# Substitutions in an antibody Fv directed at Enterococcus faecium DNA topoisomerase III

The antibody Fv covered a surface of Enterococcus faecium DNA topoisomerase III formed by short strands, a loop rich in glutamine and glutamate, and neighbouring helices. All structures and binding outcomes described here were predicted by computation, not measured.

Target sequence: MKAASEKQEAARHLGICPKCQEQEVLLYQKVAACTSEACDFKLWTTIAKKKLTATQLKEIIQNSRTSQPVKGLKGQKGSFEATIVLKEDFTTGFEFSEKKKTNFKKRTRRTTK

Starting Fv: VH: QVQLVQSGAEVKKPGSSVKVSCKASGGPLRIYNISWVRQAPGQGLEWMGWIFTRRGKINYAQKFQGRVIITADESSNTAYMELNSLKSEDTAVYYCAKLAVFFRKKSSDQFYLIIDIWGQGTMVTVSS VL: DIVLTQTPLSLPVSLGDQASISCRSSQSLVDDDGDNWLHWYLQKPGQSPKLLIYKASIQISGVPDRFSGSGSGTDFTLKISRVEAEDLGVYFCSQGYDPLSPTFGAGTKLELK

In silico complex, binder last:
Amino acid sequence: MKAASEKQEAARHLGICPKCQEQEVLLYQKVAACTSEACDFKLWTTIAKKKLTATQLKEIIQNSRTSQPVKGLKGQKGSFEATIVLKEDFTTGFEFSEKKKTNFKKRTRRTTK
Amino acid sequence: QVQLVQSGAEVKKPGSSVKVSCKASGGPLRIYNISWVRQAPGQGLEWMGWIFTRRGKINYAQKFQGRVIITADESSNTAYMELNSLKSEDTAVYYCAKLAVFFRKKSSDQFYLIIDIWGQGTMVTVSS
Amino acid sequence: DIVLTQTPLSLPVSLGDQASISCRSSQSLVDDDGDNWLHWYLQKPGQSPKLLIYKASIQISGVPDRFSGSGSGTDFTLKISRVEAEDLGVYFCSQGYDPLSPTFGAGTKLELK
Repeated sequence: MKAASEKQEAARHLGICPKCQEQEVLLYQKVAACTSEACDFKLWTTIAKKKLTATQLKEIIQNSRTSQPVKGLKGQKGSFEATIVLKEDFTTGFEFSEKKKTNFKKRTRRTTK
Repeated sequence: QVQLVQSGAEVKKPGSSVKVSCKASGGPLRIYNISWVRQAPGQGLEWMGWIFTRRGKINYAQKFQGRVIITADESSNTAYMELNSLKSEDTAVYYCAKLAVFFRKKSSDQFYLIIDIWGQGTMVTVSS
Repeated sequence: DIVLTQTPLSLPVSLGDQASISCRSSQSLVDDDGDNWLHWYLQKPGQSPKLLIYKASIQISGVPDRFSGSGSGTDFTLKISRVEAEDLGVYFCSQGYDPLSPTFGAGTKLELK
């Protein structure tokens, strides 16, 4: 009973807040948010209609990027795959690998962060 | 991907000073809260001090009070540690590390630390 | 200062063994909200320490599930369910309960028999 409750509570802790570095980010139902009243950092658990796993959320919060591309993201022109990254303004962005070709004529690998 | 990169190894004579730099790179990591920790060869870890740049707070371990100066430059995302009046006992690897600093809501005096990302270390050798 | 006593100081193992490392604190590390400010690090030969577990039981991203932390107050344990070669090195516990004097245990060397 106590061990299961501790494991459930531990799983909600996603790491040290990357924006303020003074609190941690907790996982709630639809958002991962900094526990500091003075910090507005949040990360929605659904990005491009894909529900992210706690593991992927931890990767973004702790390493500023998912360790692998996330499949099944939905854009205006259909499904795509990308690494989800944390930008310098602490919003999310996408990074495409060299091996994943797109139809963007002017886009190259390493033009995004 | 985010990392702390420290300046290179140094060989110093007794009585001199050393200044080690620590720069954040590889992502949106900012130098706000930095701790310095050293490790003499074959020894454990010894905390030296920390700086909270945005709160204007600095704290030094009593052993190093008067000899250590910790500073930070937010514009260059770099922290520094200077150790003066070097002795052979100061031969060690010096680490910078990012701090998470947890304040409780009703007590500005009560906070807790997690030493998170460590730099690669800087070997400082003090010998005649 | 808060003294952290690690046992054992040397832990010889065979690959695949279960390993258990103890850290005992000279005073309680639990705060009023029930958080334990005890953290675990691994230092591999020639490398800087790496944070594995913070607040006694919360794993850092990328740490394998075979690592677990437990304990409260003064007694803490790090367990490795099946030791692998990349787990070898020195394990340190550390406390951030007293932020004016954070301290470290002396270390436990996990090494092959």

Residues are numbered sequentially along each chain, not by an antibody scheme. Each design was built on and compared with the template, the best design up to that point.

## Design 1

Where heavy-chain Pro28→Glu and Leu29→Gln were made, predicted affinity was essentially preserved. In CDR-H1, Pro28 had rested on target Phe90, whereas Glu28 lay against target Lys87 and Glu88. Leu29 had only grazed target Gln21, but Gln29 took over the Phe90 contact and hydrogen-bonded to target Ser64. Lost light-chain packing on target Ala10 and Gln62 may have offset these gains. The template was unchanged.

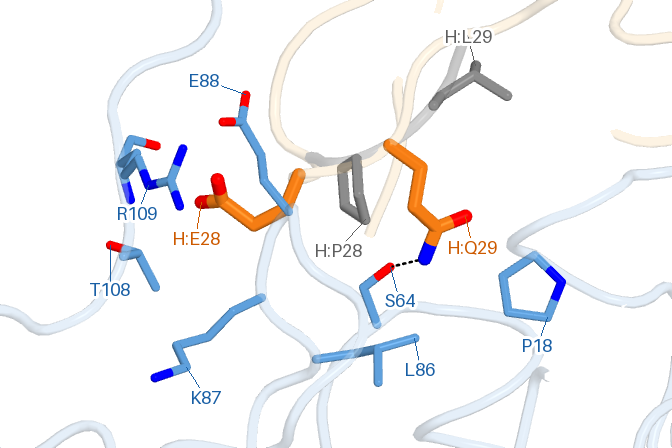
Heavy-chain Pro28→Glu and Leu29→Gln near target Ser64, Lys87 and Glu88, with old side chains gray, new ones orange and target residues blue. Each close-up shows one of several predicted models, with close polar atoms joined by dashes; only those that persist from model to model count as bonds in the text.

## Design 2

Judged against the template, heavy-chain Leu29→Phe with light-chain Ile60→Tyr conferred diminished predicted binding. Leu29 and the framework residue Ile60 had made only glancing contact with target Gln21 and Gln62, respectively. The variant could not be placed reliably, so crowding by the larger rings remained a conjecture. Neither substitution was kept.

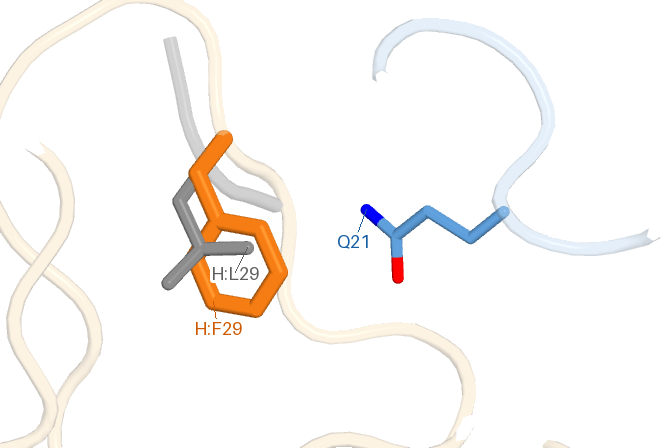
Heavy-chain Leu29→Phe beside target Gln21, superposed on the template's pose.

## Design 3

With heavy-chain Leu29→Glu and Ile114→Val and light-chain Tyr54→Val, predicted affinity sank far below the template's. Leu29 and Ile114 (CDR-H3) had merely brushed target Gln21 and Ile16. Tyr54, in CDR-L2, had lain against target Gly15 and hydrogen-bonded to its backbone. Glycine leaves the backbone accessible to a ring and hydroxyl, both of which valine lacks. That loss was a plausible but unisolated cause, and the variant, which had no dependable pose, was dropped.

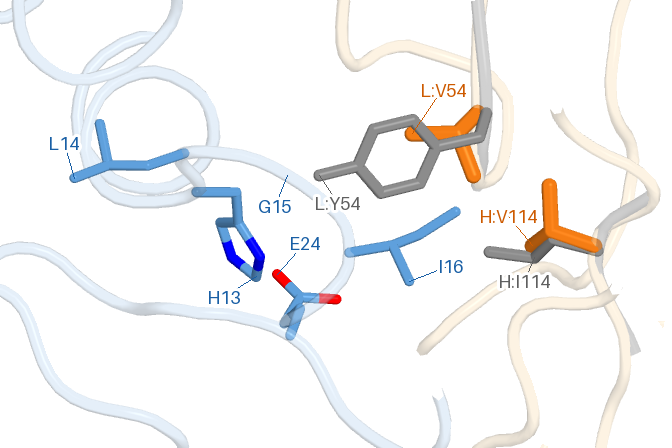
Light-chain Tyr54→Val and heavy-chain Ile114→Val near target Gly15 and Ile16, superposed on the template's pose.

## Design 4

For heavy-chain Tyr32→Leu with light-chain Tyr54→His, binding was expected to fall steeply. Tyr32, in CDR-H1, had packed against target Gln21. Leucine lacks its flat face, and histidine may be too short to reproduce the bond from Tyr54 to target Gly15. No reliable complex emerged to support either explanation, and the template stood.

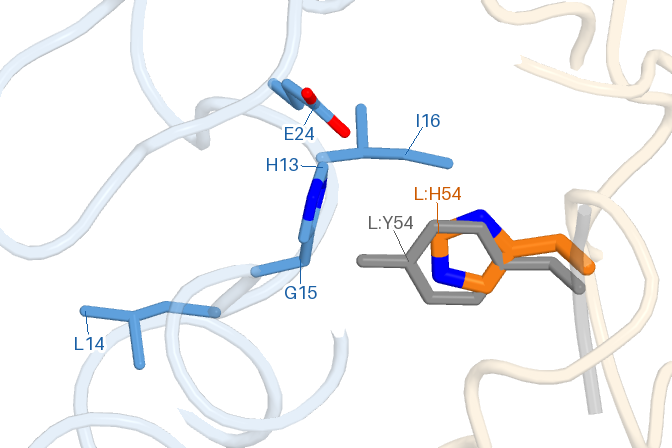
Light-chain Tyr54→His near target Gly15, Ile16 and Glu24.

## Design 5

The binder was modified through heavy-chain Pro28→Phe, and its predicted affinity rose. Whereas proline had reached only target Phe90, phenylalanine also packed against Leu86, Lys87 and Glu88, and its backbone hydrogen-bonded to Gln21. The ring probably buried more of this patch, including the aliphatic stems of the charged residues.

Elsewhere, heavy-chain Arg54 gained a salt bridge to target Glu22, and heavy-chain Lys98 met Gln21. Heavy-chain Val101 lost its backbone bond to target Gln21, and heavy-chain Phe103 its packing on Glu22. This design became the template.

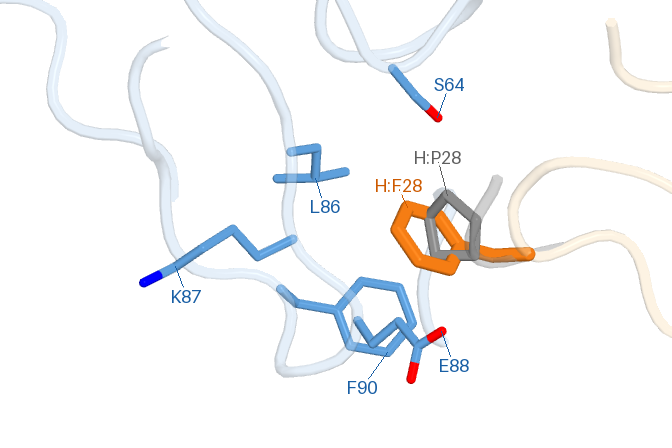
Heavy-chain Pro28→Phe among target Leu86, Lys87, Glu88 and Phe90.

## Design 6

Where heavy-chain Phe102→Leu was made, modelled affinity was about the same. At this CDR-H3 position, leucine lay against target Gln23 and Glu24 as phenylalanine had, suggesting that the ring was dispensable. Heavy-chain Asp116 lost its packing on target Ile16. The template was retained.

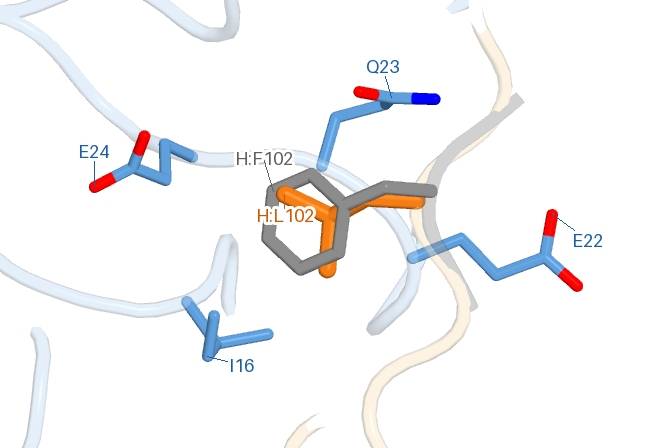
Heavy-chain Phe102→Leu beside target Gln23 and Glu24.

## Design 7

Relative to the template, heavy-chain Phe28→Tyr with light-chain Ile60→Ser conferred greatly diminished predicted binding. No trustworthy pose was obtained. The added hydroxyl may have been hard to accommodate near target Leu86 and Phe90, although removing Ile60, which had skimmed target Gln62, could also have mattered. Both substitutions were discarded.

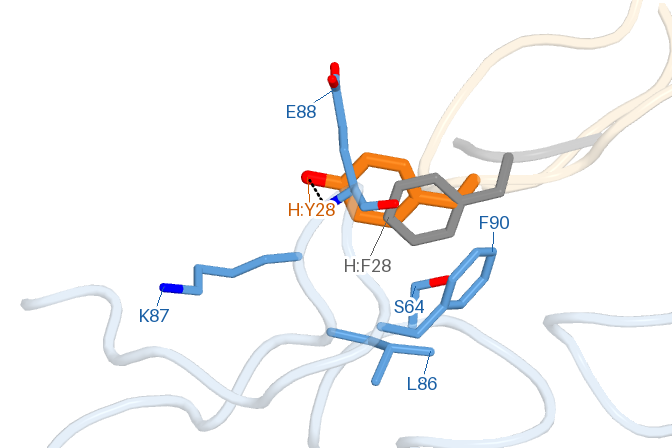
Heavy-chain Phe28→Tyr near target Ser64, Leu86 and Phe90.

## Design 8

The predicted affinity of the variant carrying heavy-chain Phe102→Ile and light-chain Ile58→Thr sank below the template's. Ile102 kept contact with target Gln23 but not Glu24, and heavy-chain Asp116 left target Ile16. In CDR-L2, Ile58 had packed against target Ala10 and His13, which the smaller, more polar threonine scarcely reached. Looser packing at either site could have been responsible, and the design was set aside.

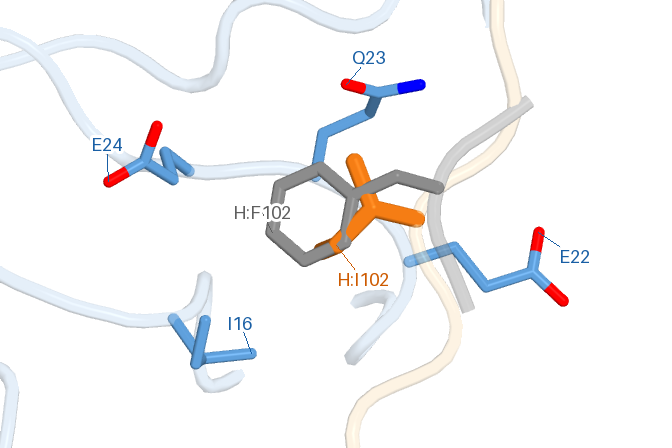
Heavy-chain Phe102→Ile near target Ile16, Gln23 and Glu24.

## Design 9

For heavy-chain Phe28→Trp, binding was expected to hold. Tryptophan kept the contact with target Phe90 and the backbone bond to Gln21, but exchanged Leu86, Lys87 and Glu88 for Pro18. The larger ring apparently traded one surface for another of similar value, and Phe28 stayed in the template.

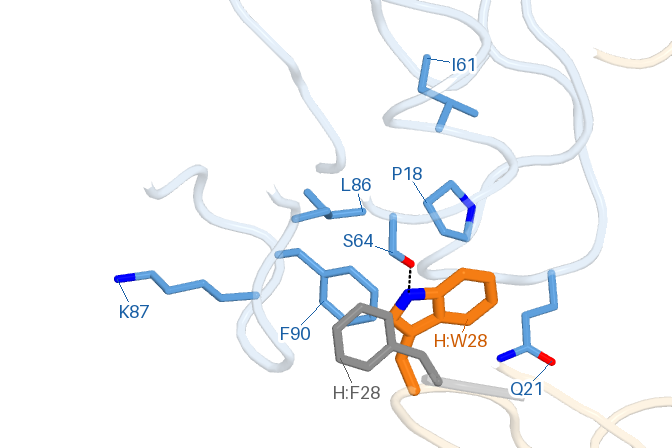
Heavy-chain Phe28→Trp near target Pro18, Gln21 and Phe90.

## Design 10

The binder was modified through heavy-chain Phe102→Leu and light-chain Leu100→Asn, and its predicted affinity rose sharply. Leu102 kept target Gln23 and exchanged Glu24 for Ile16 and Glu22, while heavy-chain Phe103 gained packing and a backbone-to-backbone hydrogen bond with Glu22. Heavy-chain Phe28 and Lys98 lost their contacts with target Gln21, as did heavy-chain Asp116 with Ile16.

Because Phe102→Leu alone had been neutral in Design 6, the gain appeared to require Leu100→Asn, by itself or in combination. Neither residue at that CDR-L3 position touched the target steadily, so direct contacts did not explain its effect. Both substitutions were carried forward.

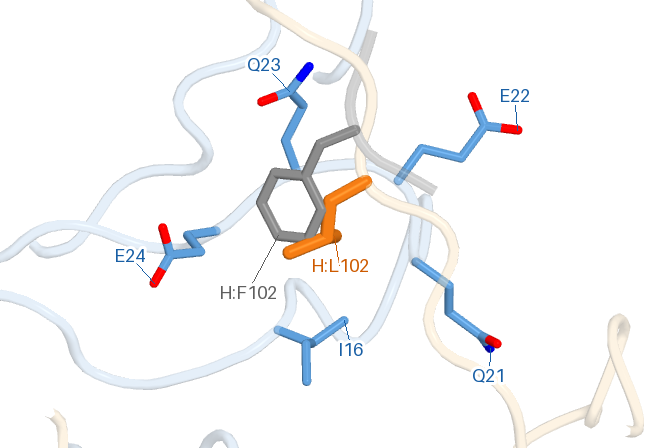
Heavy-chain Phe102→Leu among target Ile16, Glu22 and Gln23.

## Design 11

Where heavy-chain Val101→Ala and light-chain Ser57→Arg were made, computed affinity climbed. In CDR-L2, Ser57 had hardly reached target Ala10, whereas the long, cationic arginine packed along the helix at Glu6 and Ala10 and formed a salt bridge with Glu6. Ala101, like valine, only grazed target Gln21 and Glu22. Arginine offered the likelier explanation but was not tested alone. Both entered the template.

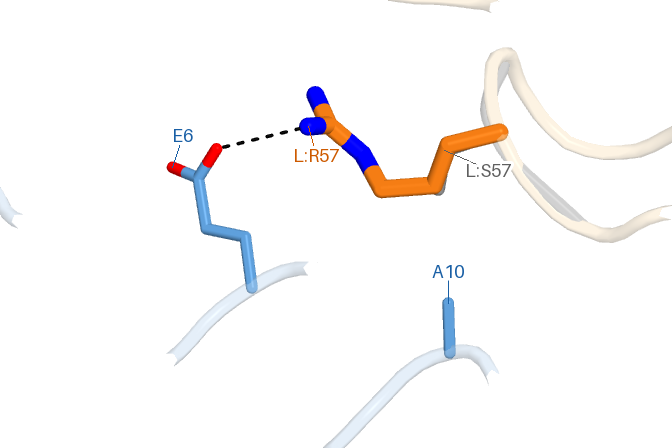
Light-chain Ser57→Arg beside target Glu6 and Ala10.

## Design 12

Judged against the template, heavy-chain Asp116→Gln with light-chain Gln59→Asn and Ser61→Ala conferred improved predicted binding. In the framework, Asn59 preserved a backbone hydrogen bond to target Lys58. Ala61 retained serine's contacts with target Lys58 and Gln62 and added packing on Glu59. In CDR-H3, Gln116 lightly touched target Ile16, whereas Asp116 had no longer made steady contact. Closer helix packing or removal of a charge near Ile16 may have helped, and all three were kept.

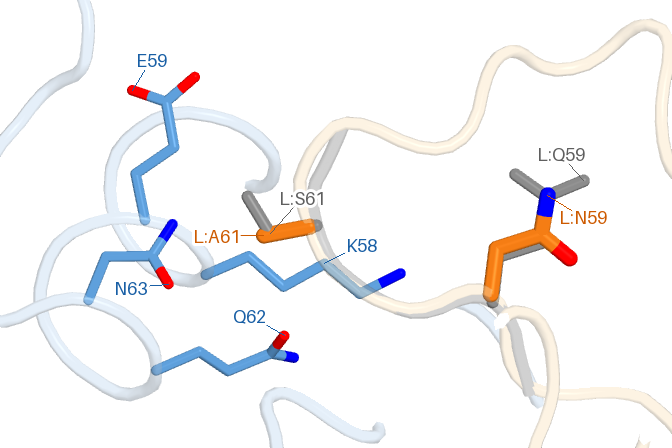
Light-chain Ser61→Ala and Gln59→Asn beside target Lys58, Glu59 and Gln62.

## Design 13

With heavy-chain Leu102→Ile and light-chain Tyr54→Trp, modelled affinity sank below the template's. Ile102 kept target Ile16 and Gln23 but lost Glu22. Tyr54 had hydrogen-bonded to target Glu24 and the Gly15 backbone, whereas tryptophan only packed against these residues and Ile16. The losses apparently outweighed a new salt bridge from heavy-chain Arg104 to target Glu24 and a hydrogen bond from light-chain Lys55 to target His13. Neither substitution was adopted.

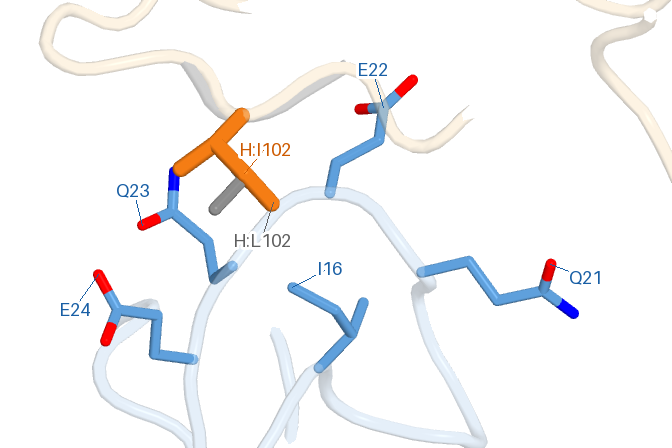
Heavy-chain Leu102→Ile near target Ile16, Glu22 and Gln23.

## Design 14

For heavy-chain Tyr32→Phe, binding was expected to stay level. Either ring rested on target Gln21, suggesting that the hydroxyl contributed little. The template kept tyrosine.

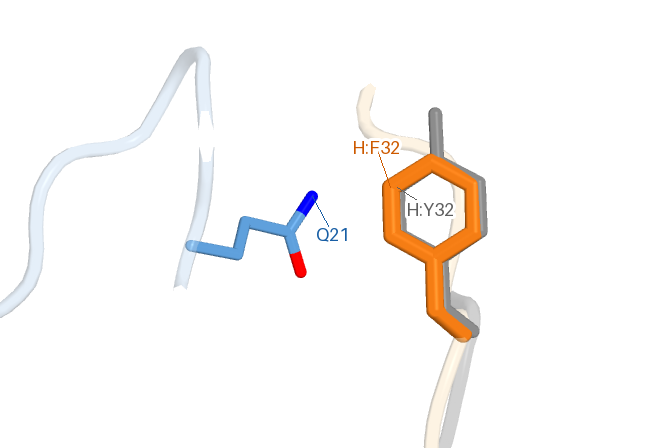
Heavy-chain Tyr32→Phe beside target Gln21.

## Design 15

The binder was modified through heavy-chain Tyr32→Ile and Ile114→Pro and light-chain Tyr54→Arg, and its predicted affinity fell sharply. The substitutions removed the ring against target Gln21 and the tyrosine bonded to target Gly15 and Glu24, while proline may have distorted CDR-H3 near target Ile16. These effects could not be separated, no reliable pose was found, and the design was dropped.

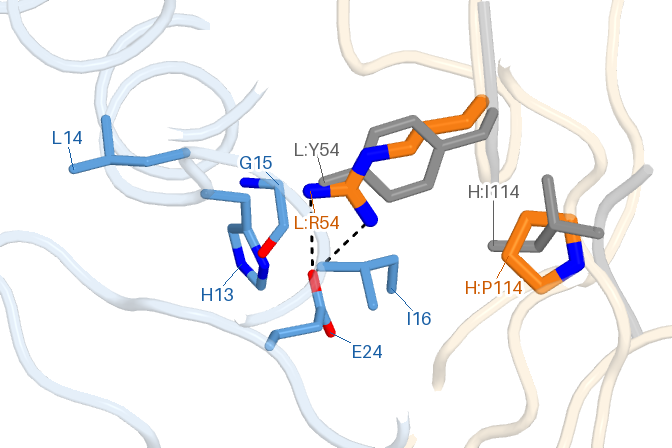
Light-chain Tyr54→Arg and heavy-chain Ile114→Pro near target Gly15, Ile16 and Glu24.

## Final design and target preferences

Design 12 was the best overall, with a confidently modelled interface and far better predicted binding than the starting Fv. It carried heavy-chain Pro28→Phe, Val101→Ala, Phe102→Leu and Asp116→Gln, and light-chain Ser57→Arg, Gln59→Asn, Ser61→Ala and Leu100→Asn.

Final Fv: VH: QVQLVQSGAEVKKPGSSVKVSCKASGGFLRIYNISWVRQAPGQGLEWMGWIFTRRGKINYAQKFQGRVIITADESSNTAYMELNSLKSEDTAVYYCAKLAALFRKKSSDQFYLIIQIWGQGTMVTVSS VL: DIVLTQTPLSLPVSLGDQASISCRSSQSLVDDDGDNWLHWYLQKPGQSPKLLIYKARINIAGVPDRFSGSGSGTDFTLKISRVEAEDLGVYFCSQGYDPNSPTFGAGTKLELK

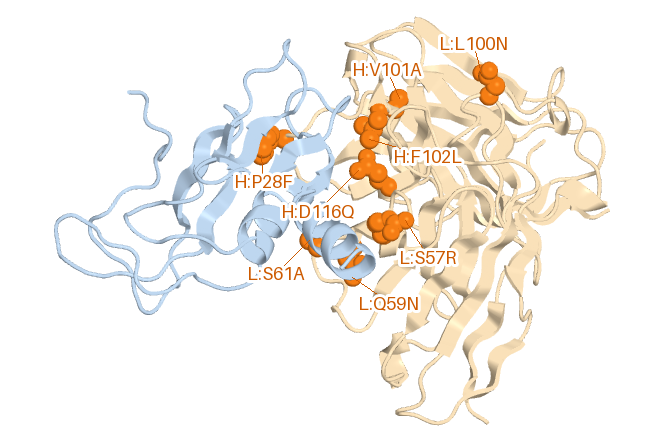
The final complex, with the target pale blue, the binder pale orange and side chains differing from the start as orange spheres.

On the heavy chain, the predictions favored phenylalanine or tryptophan at position 28 against target Phe90, and an aromatic ring at 32 against target Gln21. Leucine at 102 suited target Ile16, Glu22 and Gln23, but was part of a gain only alongside light-chain Asn100. Heavy-chain Arg30 and Phe103 supplied backbone bonds to the target loop.

On the light chain, they favored tyrosine at 54 for hydrogen bonding, isoleucine at 58 for packing and a small residue at 61, although each was varied only in combination. Basic side chains matched the target's glutamates: heavy-chain Arg54 and Arg55 at Glu22, light-chain Lys55 at Glu24 and light-chain Arg57 at Glu6.

The predictions disfavored every design that replaced light-chain Tyr54 or Ile60, removed the ring at heavy-chain 32, altered heavy-chain Ile114, or placed tyrosine at heavy-chain 28 or isoleucine at heavy-chain 102. None of these changes was made alone, so they marked risks rather than established causes.